# Designing a minibinder against an archaeal nucleotidyltransferase

A tryptophan stands out at this binding site, sharing a helical stretch with a tyrosine, a phenylalanine and two arginines. It belongs to a minimal nucleotidyltransferase family protein from the TACK group, the target of a 93-residue helical minibinder. All the structures and binding outcomes here are computed predictions, not measurements.

Target sequence, possibly one domain of the protein: MGDPLSYLRNYRAVAELVKEVARRYDPEARVYVFGSAVRGDYTATSDIDILVVTNAVERKYDIMTEVYRRTEAPVEVHVATPQQFQRWYRRFIPPNELAEV

Starting binder: MDIEELKESFKRGINKLIDYRSGKIKEGIGYALTMLEDMQDYILKAEHNTEKAEEALEILEELLEEYKDEKDPSILELLKDFIEILKNILKKQ

This is the structural model for those sequences.
């Protein structure tokens, strides 16, 4: 069982798992990590915030359920359409805190 | 989630986003942004329920008035975006 800091140091690996899951439902899905994991100033209690950008938003709970079943990482999964990502998420997430995997 | 819980979710999220973007806090942006997911989920139900659409519009207009003096234009633009979405839903019903 990995400790939280191990997952946070390796947040890209966690995000790749999320992308694998998301692409089972939408092969065009794009996946980003944002927040303190990307900034690098996380603590042991930090979440790994992962944003799935997909037009298949009706599959949101299928994606979330499968991710949470497959990892013990402190991940929080968010799902948005490309339009929502650009209009809302990109507006509030600083560029230096956003990374595509 | 009922409409009062939605309103409180949005207020907590907006206040946390304001604090995060001003540098007052360094954690919690993902948690704050769950308000977008809460509103999106509510809007999906509102597409088929006039009462839910009217309730959501009412709280969004209350929030727009509450935050009318907010200096971060992104907060007001977000509220206006959701208001427009709900008005279009009601127009189609």

The tryptophan is target W88, and the binder's second and fourth helices lie against it. The binder's first helix and the following loop reach target F92, R39 and their neighbors. Each variant is made from the best design so far, initially the starting binder.

## L78K and D81S

In the binder's fourth helix, L78 rests against target W88 and F92, while D81 hydrogen-bonds to W88 and forms salt bridges with target R87 and R91. With L78K and D81S, predicted binding weakens sharply.

K78 still reaches both rings, but S81 has no lasting contact with the target. Losing the salt bridges and putting a charge beside aromatic rings could each be costly, and the pair cannot tell us which matters more.

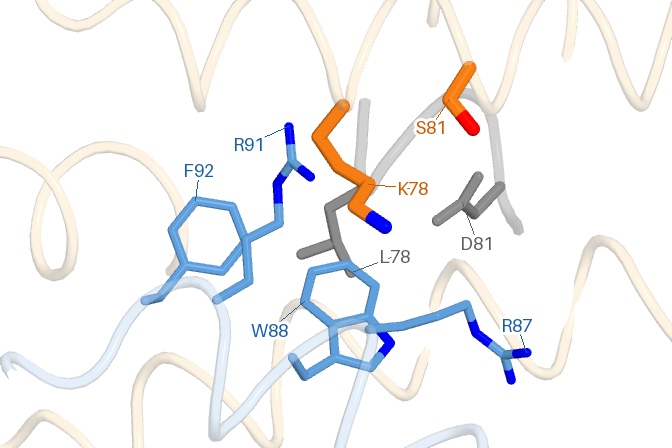
L78K and D81S near target R87, W88, R91 and F92, with old side chains in gray, new ones in orange and target residues in blue. Throughout, dashed lines are the polar contacts of just the one model drawn; the description keeps to bonds found in a majority of the models.

## L33Q

Binder L33, in the second helix, nestles among target F34, Y89, F92 and I93. The L33Q variant's predicted binding is judged far worse than that of the best design so far.

Glutamine keeps F34 and hydrogen-bonds to target H78, but leaves the rest of the cluster. A polar amide is probably a poor substitute for leucine in such greasy surroundings.

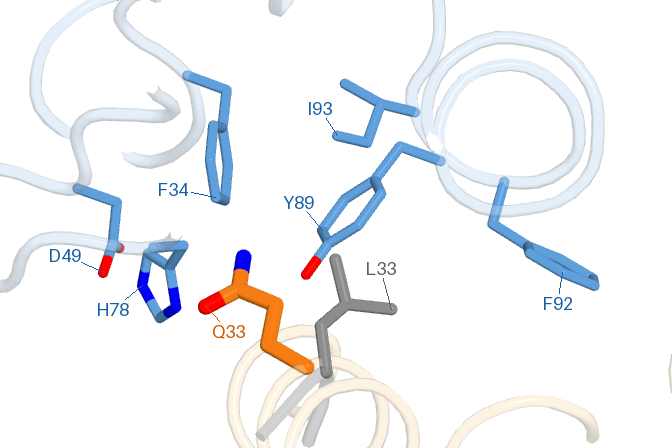
L33Q with target F34, H78, Y89, F92 and I93.

## K26A and E27D

In the binder's loop, K26 hydrogen-bonds through its backbone to target R39, and E27 hydrogen-bonds to target S36 and S46. Set against the best design so far, the K26A and E27D variant is predicted to be far inferior.

A26 keeps the backbone bond, while D27 trades the serines for a salt bridge with R39. Binder I29 and L33 also lose some hydrophobic contact. The shorter acid may not span the gap to the serines, though the alanine could contribute too.

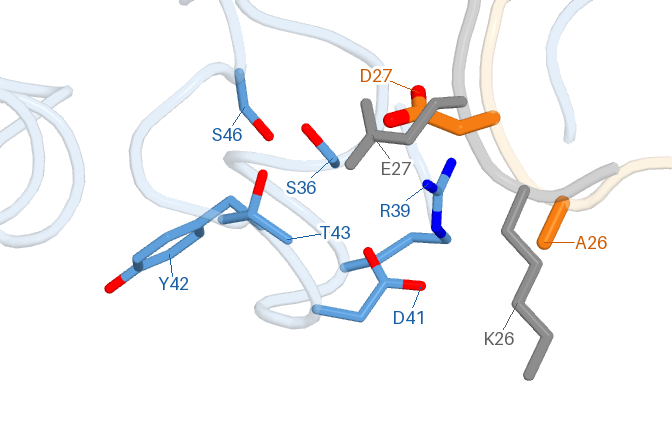
K26A and E27D near target S36, R39 and S46.

## E37V and S74W

Binder E37, in the second helix, hydrogen-bonds to target H78, and S74, in the fourth, lies against target R91 and F92. In the E37V and S74W variant, predicted recognition of the target is about equal to that of the best design so far.

V37 meets target Q84 and W88 instead, and W74 keeps the serine's partners. Both changes may be tolerated, or one may offset the other. Neither is kept.

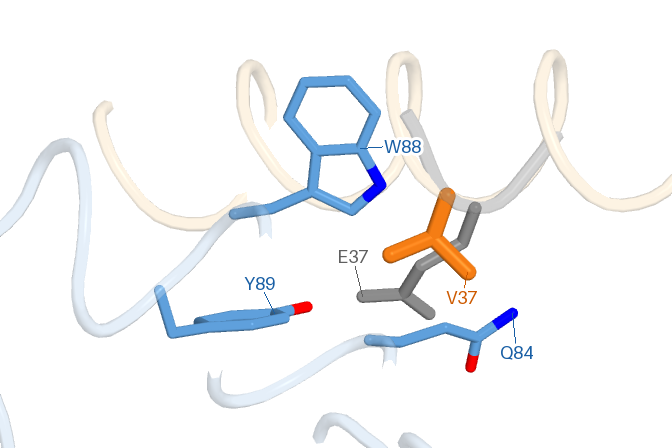
E37V near target Q84, W88 and Y89, with the old binder laid onto the new pose.

## E77D

Binder E77, in the fourth helix, forms a salt bridge with target R91. With E77D, the binder is expected to bind about as before.

The shorter aspartate still touches R91 but loses the bridge, which suggests that this ion pair adds little. The starting binder stays in place.

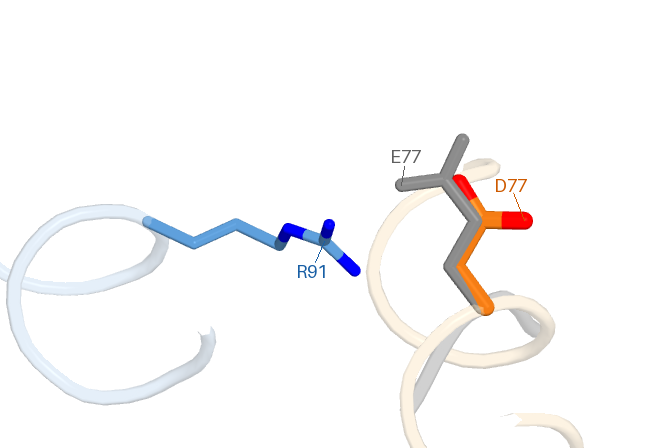
E77D beside target R91.

## I29W

Binder I29, early in the second helix, contacts target F34 and I93. With I29W, modelled binding weakens greatly.

Tryptophan keeps both partners and adds target F92, but binder L33 and I75 lose their contact with that ring. The bulky indole seems to crowd out its neighbors.

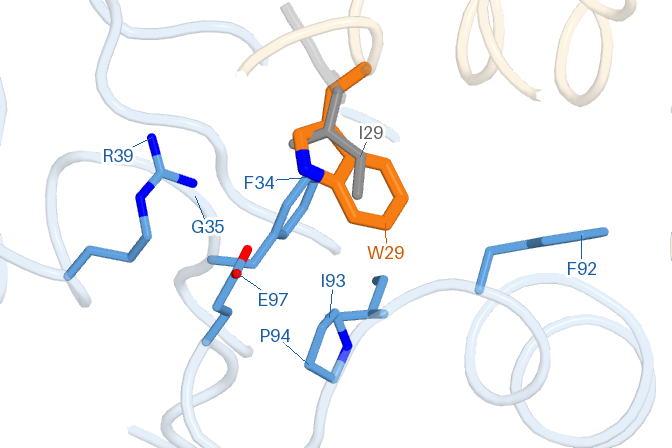
I29W with target F34, F92 and I93.

## F82M

Binder F82, in the fourth helix, leans on target W88. The F82M variant is compared with the best design so far, and its predicted binding is judged better.

Methionine also rests against W88. Elsewhere, binder E37 gains a hydrogen bond to target Y89 and a few packing contacts disappear. A flexible side chain may fit the tryptophan more comfortably than a rigid ring, although the contacts do not settle it. F82M is carried forward, so the variants below contain it.

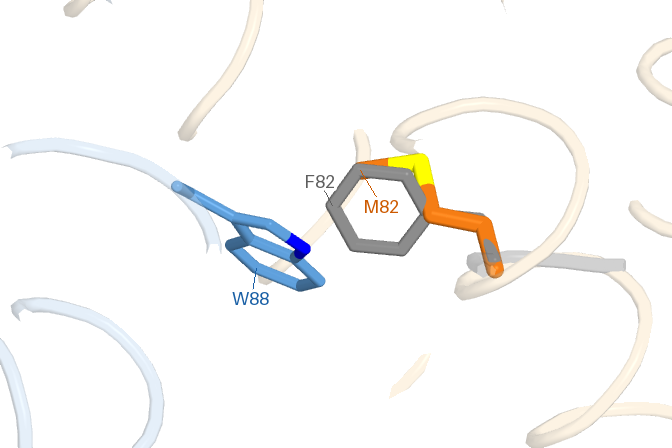
F82M beside target W88.

## L33M and D41Q

Binder L33 sits in the target's hydrophobic cluster, and D41, further along the second helix, forms a salt bridge with target K60. The L33M and D41Q variant is computed to bind far less well than the best design so far.

M33 keeps target F34 and Y89 but loses F92 and I93. Q41 gives up the bridge and only grazes target V57, while binder E37 pairs with K60 instead. As with L33Q, leucine's shape may be what is missing, but the charge lost from position 41 is also a candidate.

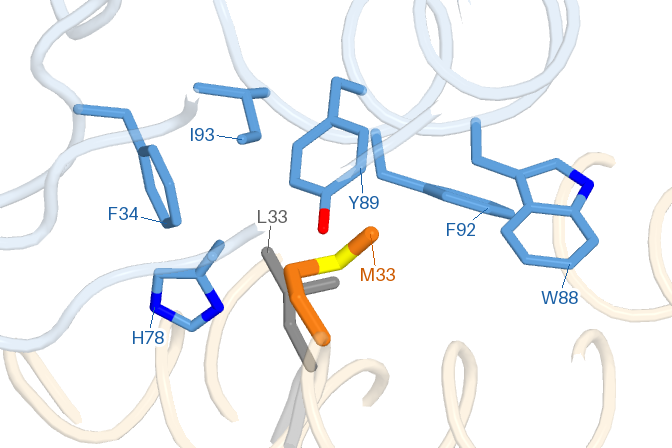
L33M with target F34, Y89, F92 and I93.

## S74D

Binder S74 now touches target F92. In the S74D variant, predicted recognition is poorer than in the best design so far.

D74 gains a salt bridge to target R91, but binder L33 loses F92 and binder D81 loses its hydrogen bond to target W88. Since tryptophan was tolerated here alongside E37V, the likelier problem is charge next to F92 rather than size.

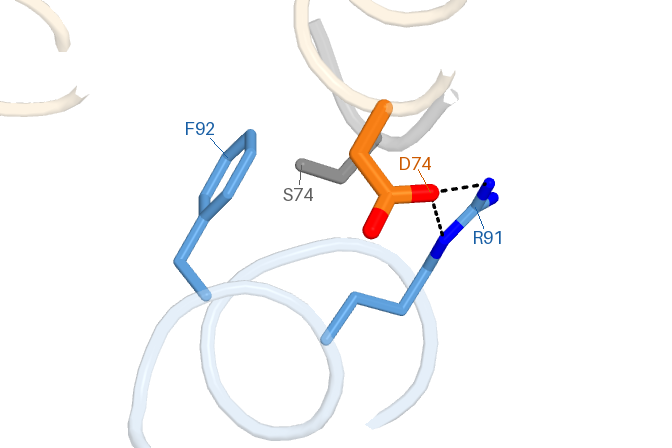
S74D beside target R91 and F92.

## Y20F

Binder Y20, in the first helix, hydrogen-bonds to target R39 and E97 and lies against P94 and E97. With Y20F, the model has the binder binding much as before.

Phenylalanine keeps only P94. Binder E27 leaves the target's serines for a salt bridge with R39, coming close to the like-charged target D41. The hydroxyl appears dispensable, and E27's serine bonds may be replaceable too. The change is not kept.

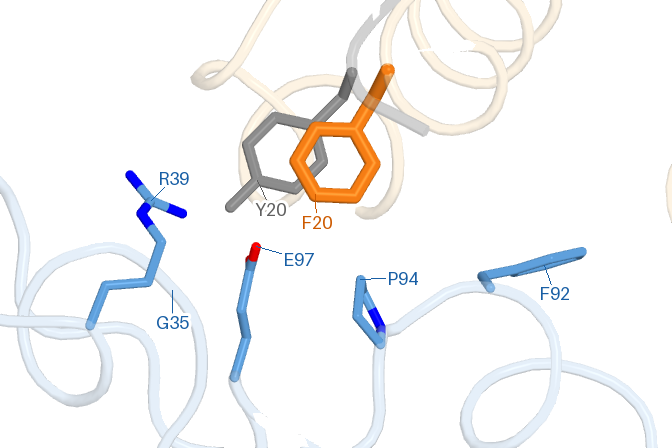
Y20F near target R39, P94 and E97.

## Y20H and R21E

Binder Y20 reaches target R39, P94 and E97, while its neighbor R21 lies against target F92 and hydrogen-bonds to the backbone of R91 and F92. With Y20H and R21E, predicted binding falls steeply.

The binder takes a different pose, and neither new residue holds a contact. Arginine can donate hydrogen bonds to backbone carbonyls and glutamate cannot, which is a plausible cause, though the histidine may share the blame.

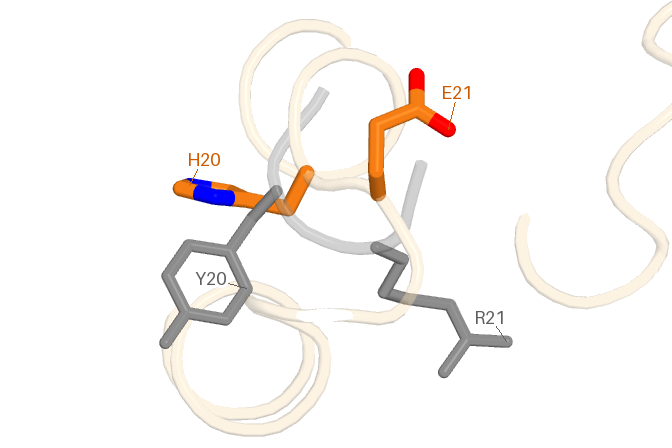
Y20H and R21E, with the old binder laid onto the new pose and no target residue close enough to draw.

## L78S and D81F

Binder L78 contacts target W88 and F92, and D81 bonds to target R87 and W88. The L78S and D81F variant's predicted binding is judged worse than that of the best design so far.

S78 touches only F92, and F81 lies against R87 without a salt bridge. Both have let go of W88, which probably matters, but again the two positions cannot be separated.

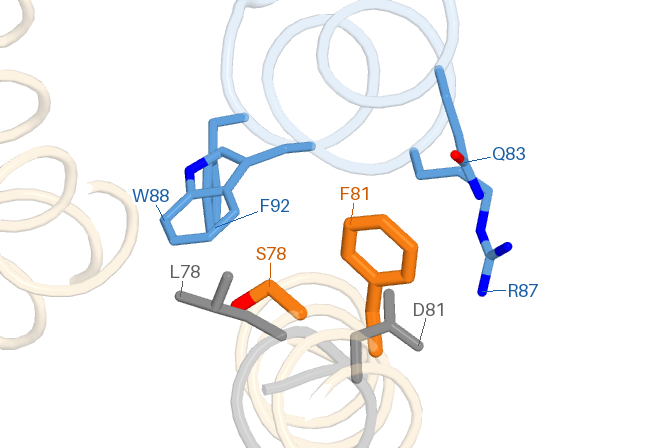
L78S and D81F near target R87, W88 and F92.

## R21M

Binder R21 rests on target F92 and hydrogen-bonds to the backbone there and at R91. Set against the best design so far, the R21M variant is predicted to be far inferior.

The model finds no reliable placement for this binder, so its contacts cannot be read. Methionine offers length but no guanidinium group. Together with the R21E variant, this suggests that arginine's backbone hydrogen bonds help anchor the binder.

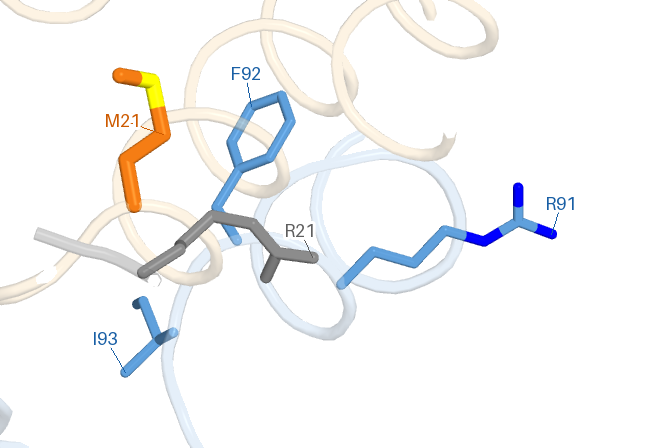
R21M near target R91, F92 and I93, with the variant laid onto the earlier design's pose.

## T34V and D41Y

In the binder's second helix, T34 hydrogen-bonds to target E76, and D41 pairs with target K60. In the T34V and D41Y variant, modelled recognition is poorer than in the best design so far.

V34 touches E76 but cannot hydrogen-bond through its side chain, and Y41 finds no stable partner. Each change removes a polar interaction, so either could be responsible.

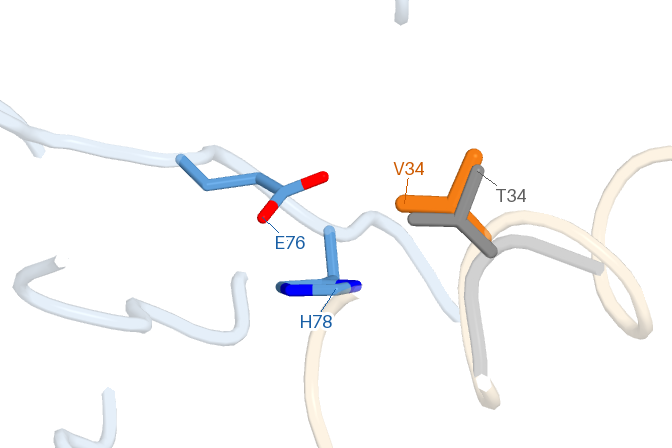
T34V beside target E76 and H78.

## I85V

Binder I85, in the fourth helix, only brushes target W88. With I85V, the binder is expected to bind less avidly.

Valine, one carbon shorter, no longer keeps in touch with the target. Even light coverage of the tryptophan seems to count.

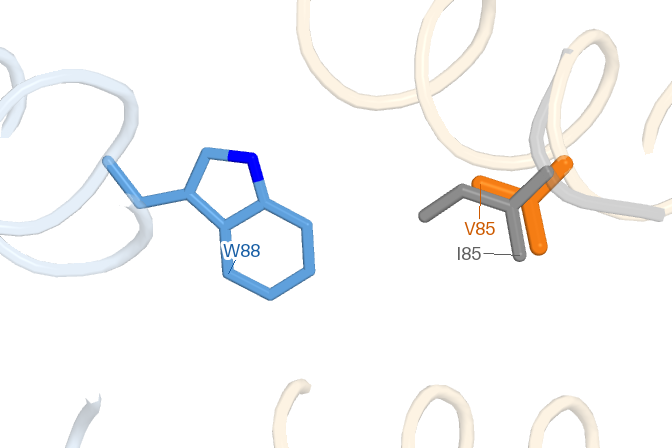
I85V beside target W88.

## E37D and E77D

Binder E37 now touches and hydrogen-bonds to target H78 and Y89, and E77 forms its salt bridge with target R91. With E37D and E77D, predicted binding improves.

D37 keeps both hydrogen bonds and adds backbone-mediated ones with target K60 and Y89, while D77 only skims R91. Binder G30 gains a backbone bond to H78, and binder L36 settles against target W88 and Y89. The shorter acid at 37 may let the second helix sit closer. E77D alone was neutral, which points toward E37D, but that comparison predates F82M and E37D is never tested alone. Both changes are kept.

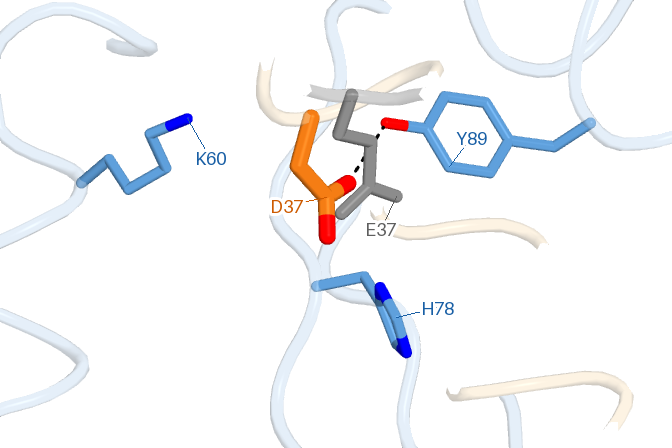
E37D with target K60, H78 and Y89.

## What this target wants from a binder

The best design overall carries E37D, E77D and F82M. It is predicted to bind far better than the starting binder, with a confidently modelled interface.

Final binder: MDIEELKESFKRGINKLIDYRSGKIKEGIGYALTMLDDMQDYILKAEHNTEKAEEALEILEELLEEYKDEKDPSILDLLKDMIEILKNILKKQ

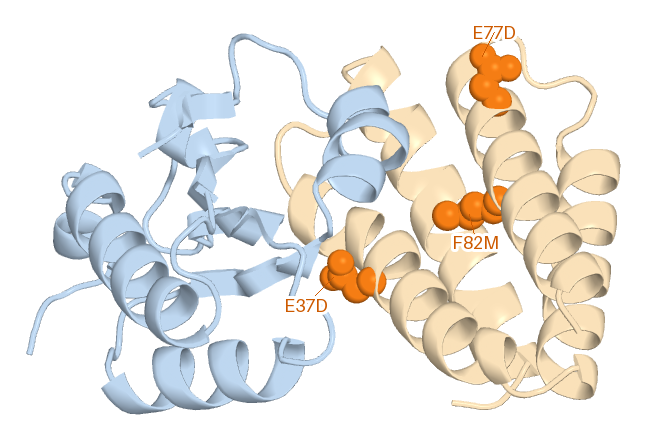
The whole final complex, with the target in pale blue, the binder in pale orange and the changed side chains as orange spheres.

The predictions favor well-fitted, nonaromatic hydrophobic side chains against the target's aromatic rings. Binder I29 and L33 cover the cluster around target F34 and I93, while M82 and I85 meet target W88. L78 lies against W88 and F92, though it was only changed together with D81.

Among polar positions, they favor arginine at binder 21, facing the target backbone near R91. The favored design also has aspartates at 37, 41 and 81, facing target H78 and Y89, K60, and R87 and W88 respectively, plus E27 beside target S36 and S46. The evidence for these acids comes from paired changes and is less direct. The hydroxyl of binder Y20 and the salt bridge from position 77 look optional.

The predictions argue against a bulky ring at binder 29, a polar amide at 33, an acid at 74, a shorter side chain at 85 and the loss of R21. On this target, a new hydrogen bond or salt bridge does not appear to make up for disturbed packing around W88 and F92.